Nanobody variants against a pyridoxamine 5'-phosphate oxidase domain protein

The target is the pyridoxamine 5'-phosphate oxidase N-terminal domain-containing protein from Actinomycetes.

Target sequence: MTPEEARDRFTAARVARLATVSADGVPHLVPVTFAVRGDVVVFAVDHKPKSTTALRRLRNIESNPAVCFLADGYAEDWSRLWWARADGVARVEPPGAEPVAWLVAKYEQYAQRPPEHAVVVTDVHTWSGWAGS

Starting nanobody, numbered sequentially along the chain: QLQLVESGGGLVQPGGSLRLSCEASGFTVSGHAMYWYRQAPGKQRELVAFISIRGLTKYADSVKGRFTISRDNAKNTVYLQMNSLRPEDTAIYYCVTIDIGEETEETYWGKGTPVTVSS

This is the structural model for those sequences.
């Protein structure tokens, strides 16, 4: 899979898995809804009930900005398996107009209730992926 | 209680320099990511510069090579050194931080310091 194909498949996915690492080197992996523009991936702390898990990814990113996003497709016909990964450098930002607009454009739920909390902006330096066929 | 107070704004000619200061109270700048935002008349606020807890910096493309964010932990202060100023840098400049706790996340804005770049 080319980097361009990996970005295209990743962009089309509705959910990705975000990997962050604590200051102590402990991995943390959670699903995120996200949007892509060019080589930038954004996601927001959404409206679900607050928890220590929901905020831990933000604390991890502040202490260690290296992140990885994985999107994948599973099918019983394994020739149709694929994954796409974005590796990058993230930062936590106050709610900004452009990242919010990108999420609103992709998800009707965000269009009806725009994110009001911090957003995470990732500059992707490496797109990679694999497909069975 | 968290407070951010900006200073150092003013009127400057194109090509000039200014250094903005942001003095923090109620928290330490060494323990928080710190941001400079600006808002020009009739425009949305935009990120200008960012410094992480570990010293990683990021700049808007429009200011790269001209602006430098730094912090002085002894003075609990964040700076924005602005060189080679242009009329399009005219805006109110805000110091910002996000306080991320176990169950809460809150963004804090200073009141802003105006910068005018004109001949």
């Amino acid at each position: 899979m080319t980097p361009e194909e990996a970005r295209d498949r990743f962009t089309a996915a509705r959910v990705a898995r975000l990997a962050t690492v604590s200051a102590d080197g402990v991995p943390h992996l959670v699903p995120v809804t996200f949007a892509v523009r060019g080589d930038v991936v954004v996601f927001a702390v959404d409206h679900k009930p607050k928890s220590t898990t929901a905020l831990r990814r933000l604390r991890n990113i502040e202490s260690n900005p290296a992140v990885c996003f994985l999107a994948d497709g599973y099918a019983e016909d394994w020739s149709r398996l694929w994954w796409a990964r974005a590796d990058g450098v993230a930062r936590v930002e106050p709610p900004g107009a452009e990242p919010v607009a990108w999420l609103v454009a992709k998800y009707e739920q965000y269009a009806q209730r725009p994110p009001e909390h911090a957003v995470v902006v990732t500059d992707v330096h490496t797109w990679s992926g694999w497909a069975g066929s | 209680q968290l407070q951010l107070v900006e200073s150092g704004g003013g009127l400057v000619q194109p090509g000039g320099s200014l250094r903005l200061s942001c003095e923090a109270s109620g928290f330490t700048v060494s323990g928080h990511a710190m941001y400079w935002y600006r808002q020009a008349p009739g425009k949305q606020r935009e990120l200008v510069a960012f410094i992480s807890i570990r010293g990683l910096t990021k700049y808007a493309d429009s200011v790269k090579g001209r602006f430098t964010i730094s912090r002085d932990n002894a003075k609990n202060t964040v700076y924005l050194q602005m060189n080679s100023l242009r009329p399009e840098d005219t805006a109110i400049y805000y110091c910002v931080t996000i306080d991320i706790g176990e169950e809460t996340e809150e963004t804090y804005w200073g009141k802003g310091t105006p910068v005018t770049v004109s001949s």

All structures and binding effects here come from computed models of the complex rather than from measurement.

The first mutant, G101I/E103V, alters the nanobody's CDR3 loop, where the Gly101 backbone hydrogen-bonds to target Arg59 and Glu103 grazes target Lys50 and Leu55. It is strongly disfavored by the calculation, and the starting design remains the reference. No reliable complex emerges, possibly because the loop needs the small size or flexibility of glycine, though the two changes cannot be separated.

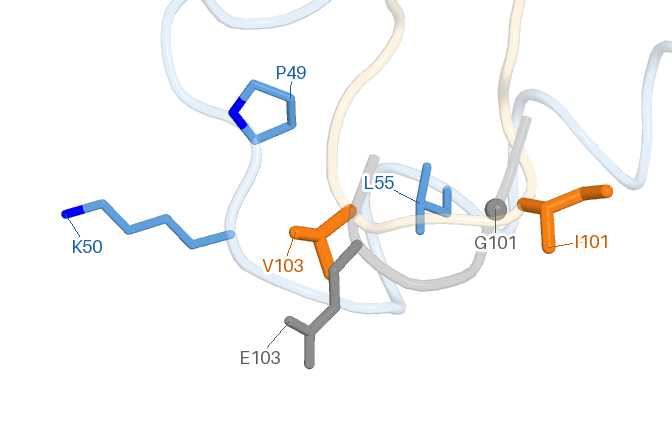
G101I/E103V near target Pro49, Lys50 and Leu55, with old side chains in gray, new ones in orange and target residues in blue. Each close-up shows one of several predicted models, with close polar atoms joined by dashes; the description keeps to bonds found in a majority of the models.

In I53L/I100T/E103R, Glu103 changes along with CDR2 residue Ile53, which touches target Glu62, and Ile100, which lies against the target's helical residues Leu55, Leu58, Arg59 and Glu62. Predicted binding is much weaker, with no clear docking arrangement. A smaller, polar threonine may cover the leucines poorly, and Arg103 could repel target Lys50.

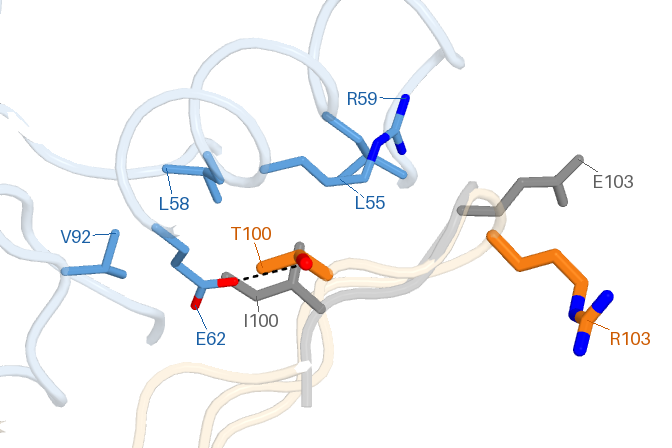
I100T/E103R beside target Leu55, Leu58, Arg59 and Glu62.

F50T/E102S/T107I replaces Phe50 in CDR2, which rests on target Arg91, and two CDR3 residues: Glu102, salt-bridged to target Arg59, and Thr107, which meets target Pro94. The combination is predicted to be highly deleterious. The model cannot place this nanobody reliably, and the loss of an aromatic ring or of a charge pair could each contribute.

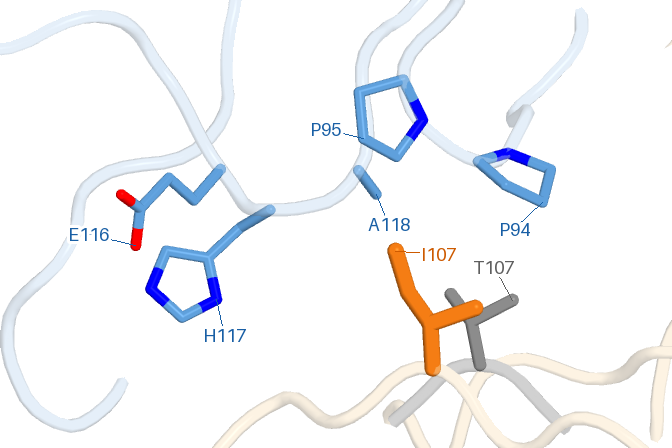
T107I with target Pro94, Pro95 and Ala118.

K58H/I98H/E103T again changes Glu103, together with Lys58 in CDR2, which pairs with target Asp123 but lies against the like-charged Arg91, and Ile98 in CDR3, which touches target Val92, Glu93 and Pro94. The modelled interaction gets stronger, and this mutant becomes the reference. His58 hydrogen-bonds to Asp123 and contacts target Val89, His98 bonds to the Val92 backbone and reaches target Glu62, and Thr103 stays peripheral. Nanobody Tyr35 shifts its hydrogen bond from Val92 to Glu62, which nanobody Ala33 now also touches. Relief of charge repulsion and the rearranged hydrogen bonds are plausible causes, but no single change can be credited.

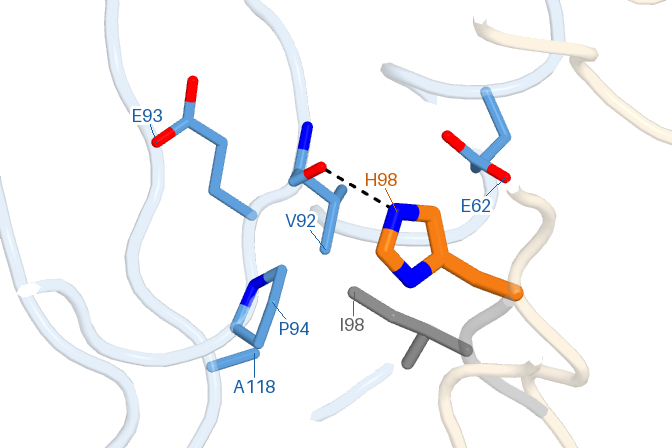
I98H among target Glu62, Val92, Glu93 and Pro94.

I100V removes one carbon from the side chain that covers target Leu55, Leu58, Arg59 and Glu62. The mutant is predicted to bind far more weakly and has no well-defined position on the target. Such sensitivity to a lone, conservative change suggests that this helical patch needs the full reach of isoleucine.

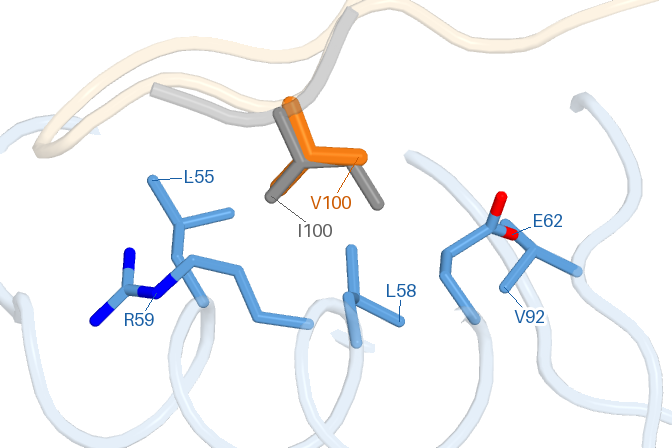
I100V against target Leu55, Leu58, Arg59 and Glu62.

S52E/E102Q/E105K involves both CDR2 and CDR3. In the reference, Ser52 bonds to the backbone of target Ser63 and touches Pro65, Glu102 shares a backbone hydrogen bond with target Thr52, and Glu105 contacts target Lys50 and Ala118. The calculation heavily disfavors the mutant and leaves its contacts unresolved. Glutamate may be too large for position 52, while Lys105 could place a positive charge beside Lys50.

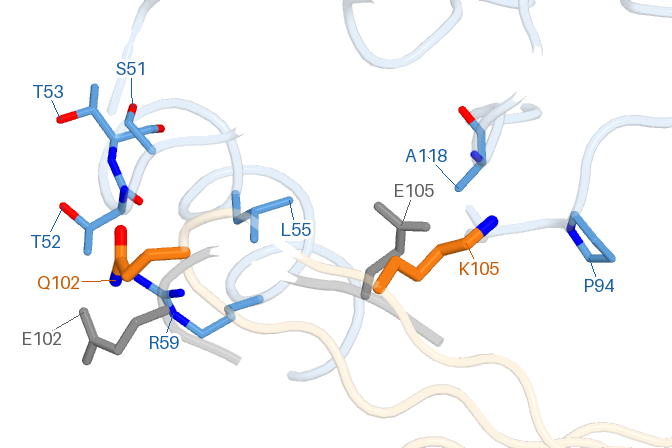
E102Q/E105K laid onto the reference pose, near target Thr52, Leu55, Arg59 and Ala118.

H58I/T107Q exchanges the histidine that engages target Val89 and Asp123 and the threonine resting on target Pro94. The modelled interaction becomes much weaker, and no dependable structure results. Isoleucine cannot supply the hydrogen bond to Asp123, although the longer glutamine may also fit badly.

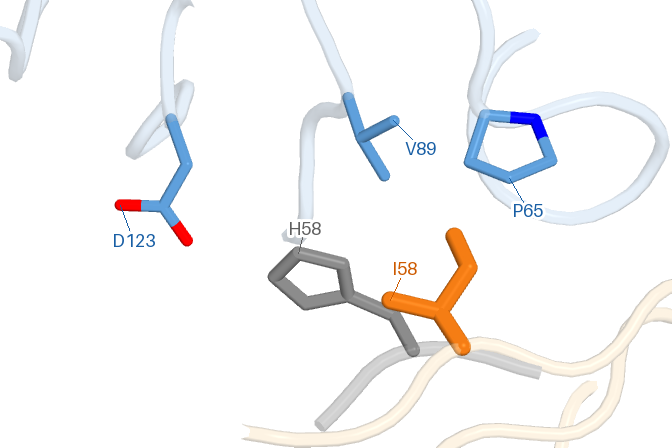
H58I beside target Pro65, Val89 and Asp123.

H98W/I100W/E102N changes three CDR3 residues: His98, bonded to target Val92, Ile100 on the helical patch, and Glu102 next to target Thr52. The predicted effect is severely deleterious. There is no trustworthy geometry to inspect, but two tryptophans probably overfill the space between the target's helix and strand.

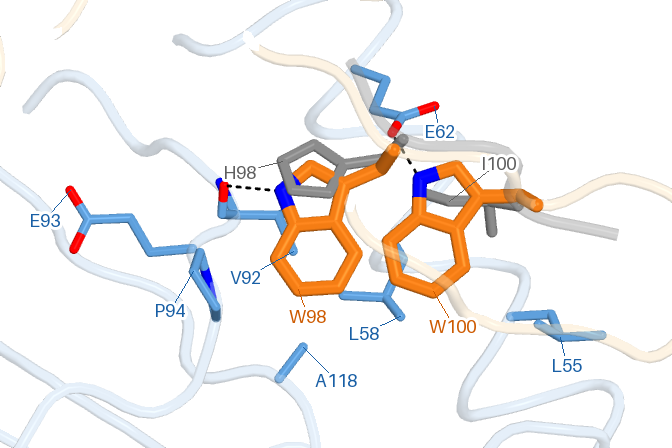
H98W/I100W with target Leu55, Leu58, Glu62 and Val92.

In T104N/T107S, also in CDR3, one of the replaced threonines only brushes target Leu55 and the other sits against target Pro94. Binding is predicted to be far weaker, and the nanobody's placement becomes uncertain. Serine lacks the methyl group that may hold position 107 against the proline ring, but an effect of Asn104 on the loop is also possible.

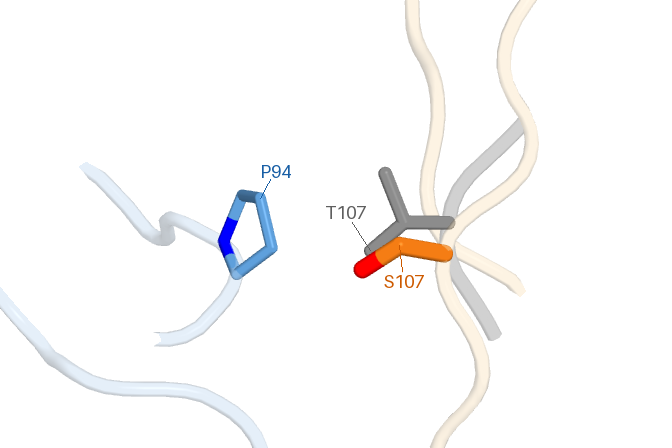
T107S next to target Pro94.

L56I moves the branch point of a CDR2 side chain that contacts target Pro65. The change is favored by the calculation and is carried into the new reference. Ile56 touches target Asn64 as well as Pro65, so its shape appears to follow this target loop more closely.

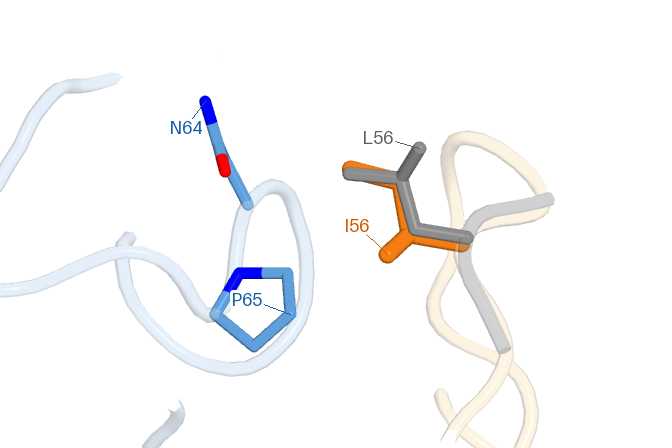
L56I alongside target Asn64 and Pro65.

H58I/T103D/E106N replaces His58, the partner of target Val89 and Asp123, along with Thr103, which skims target Pro49, Lys50 and Leu55, and Glu106, a CDR3 residue without a consistent partner. This set is strongly disfavored in the calculation and yields no settled complex. Loss of the bond to Asp123 is again a candidate cause.

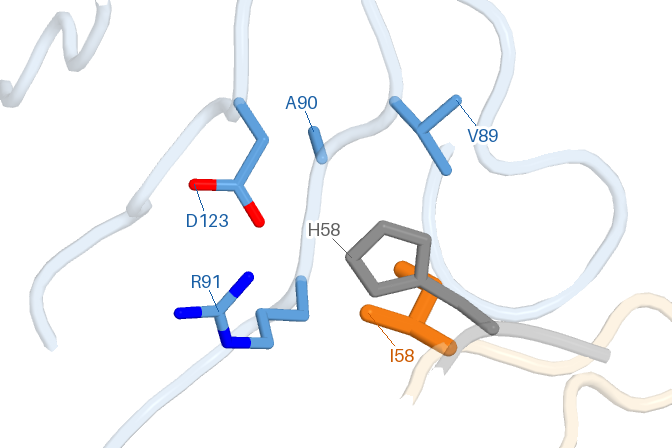
H58I near target Val89, Arg91 and Asp123.

H58I/H98I/E102P substitutes both histidines, which hydrogen-bond to target Asp123 and Val92, and Glu102, now only loosely in touch with target Ser51, Thr52 and Leu55. Much weaker binding is predicted, without a clear binding mode. Both side-chain hydrogen bonds become impossible, and proline may additionally distort CDR3.

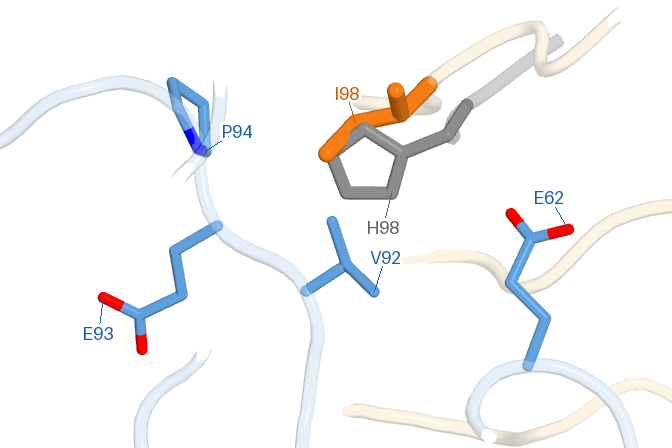
H98I with target Glu62, Val92, Glu93 and Pro94.

T28S/S52A alters Thr28 in CDR1, which makes no persistent target contact, and Ser52, which bonds to the target Ser63 backbone beside Pro65. The mutant is predicted to bind more tightly and takes over as the reference. Ser28 remains unengaged, while Ala52 gives up the hydrogen bond but stays against Pro65. Nanobody Tyr35 gains contact with target Arg91, and His98 with target Pro94, suggesting that the smaller side chain lets the surfaces settle together.

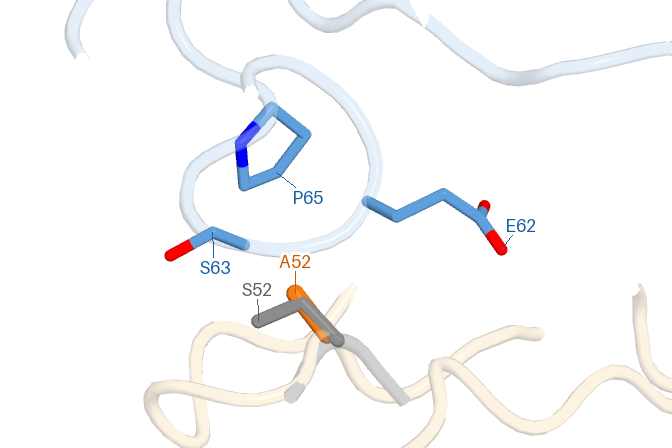
S52A beside target Glu62, Ser63 and Pro65.

A52S returns a hydroxyl to the alanine lying on target Pro65, leaving Ser28 in place. The modelled interaction weakens, so Ala52 is kept. The bond to target Ser63 reappears, but nanobody Tyr35 loses its packing against target Glu62. This isolates a preference for alanine at position 52, where the hydrogen bond may not repay the cost of accommodating a polar group.

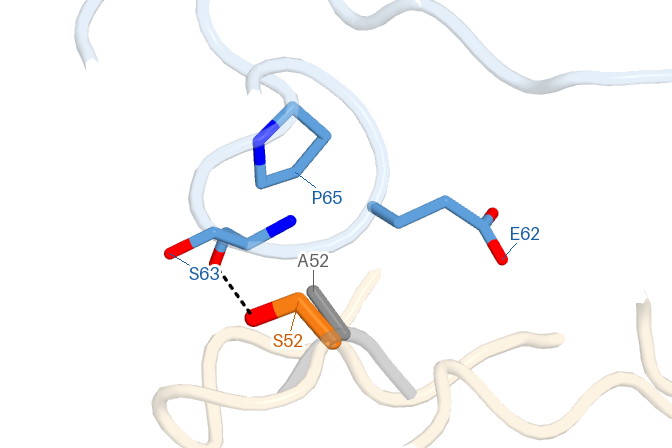
A52S beside target Glu62, Ser63 and Pro65.

I100P puts a cyclic residue in place of the isoleucine spanning target Leu55, Leu58, Arg59 and Glu62. It is predicted to be very deleterious, and no credible complex is obtained. Like valine, proline probably falls short of the helical patch, and it also restricts the backbone.

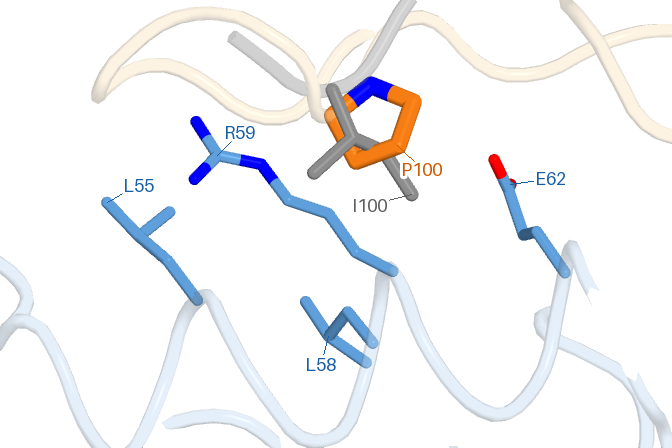
I100P against target Leu55, Leu58, Arg59 and Glu62.

E102D/T107S trims Glu102, which lightly contacts target Thr52, Leu55 and Arg59, and Thr107, which rests on target Pro94. The calculation disfavors the pair by a wide margin. Asp102 lies against Thr52 and forms a salt bridge with Arg59, whereas Ser107 scarcely reaches Pro94. Taken with T104N/T107S, this points to the loosened proline contact, although T107S is not tested alone.

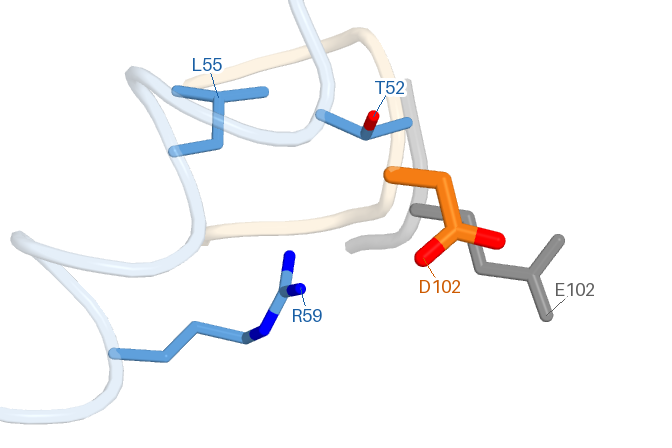
E102D with target Thr52, Leu55 and Arg59.

F50R/R54A/I56E changes much of the CDR2 face. Phe50 contacts target Pro65, Val89 and Arg91, Arg54 bonds to the backbones of target Ala23 and Ser63, and Ile56 covers target Asn64 and Pro65. Predicted binding falls sharply, and the docking is indeterminate. Charged groups are probably ill suited to the nonpolar surface around Pro65, and Arg50 could repel Arg91.

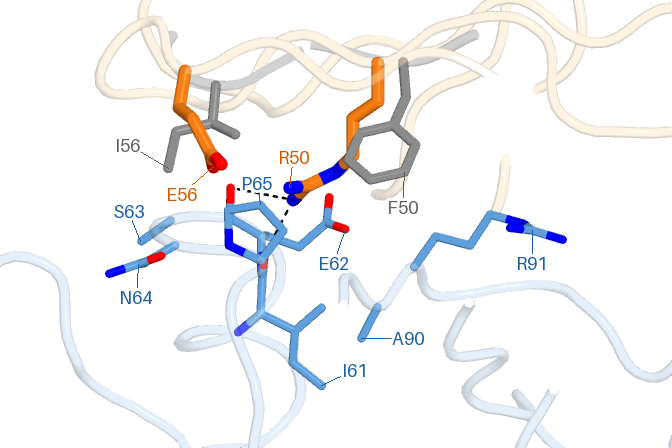
F50R/I56E near target Asn64, Pro65 and Arg91.

E105Y introduces an aromatic ring at a CDR3 position that makes only glancing contact with target Leu55, Leu58 and Ala118. The mutant is predicted to bind more weakly, and the reference stands. Tyr105 lies against target Val92 and Ala118, but nanobody His98 loses contact with target Pro94, so the ring may gain its place at a neighbor's expense.

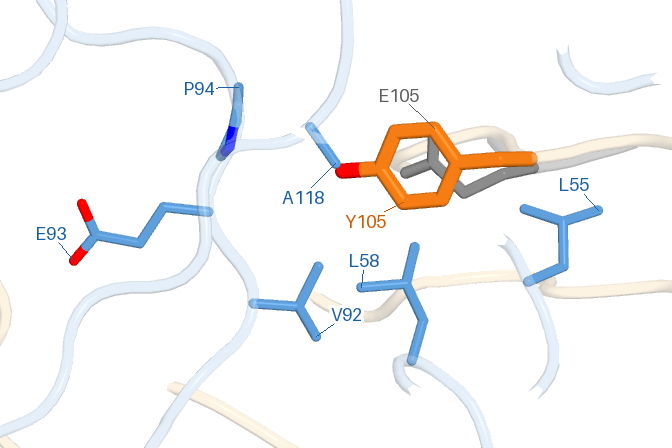
E105Y among target Leu55, Val92, Pro94 and Ala118.

The best design overall carries T28S/S52A/L56I/K58H/I98H/E103T. It has a confidently modelled interface and is predicted to bind much more tightly than the starting nanobody.

Final sequence: QLQLVESGGGLVQPGGSLRLSCEASGFSVSGHAMYWYRQAPGKQRELVAFIAIRGITHYADSVKGRFTISRDNAKNTVYLQMNSLRPEDTAIYYCVTHDIGETTEETYWGKGTPVTVSS

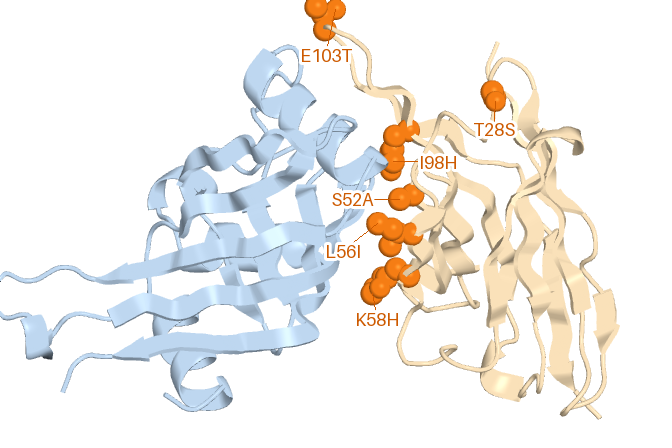
The whole final complex, with the target in pale blue, the nanobody in pale orange and side chains that differ from the start as orange spheres.

The predictions favor a binder that bridges the target's helical patch from Leu55 to Ser63 and the strand leading to Pro94. In CDR3, the clearest requirement is isoleucine at position 100, where valine and proline are each strongly disfavored. Combined changes give less direct support to glycine at 101 beside target Arg59, a hydrogen-bonding histidine at 98 against target Val92, and threonine at 107 on target Pro94. Nanobody Tyr35 bonds to target Glu62, and framework residues Tyr37, Arg45 and Trp109 surround Pro94, though none of these nanobody positions is varied.

In CDR2, the predictions favor nonpolar side chains around target Pro65: alanine at 52, isoleucine at 56 and, less certainly, phenylalanine at 50. Nanobody Ile53 and Arg54 pair through their backbones with target Glu62 and Ser63, and histidine at 58 appears to satisfy target Asp123 without repelling Arg91. The changes to avoid are shortening Ile100 and, as far as the combined mutants show, trimming Thr107, crowding positions 98 and 100 with tryptophan, replacing the histidines with isoleucine, or placing charges near target Pro65. An added hydrogen bond, salt bridge or aromatic contact brings no predicted gain in the mutants where existing packing loosens with it.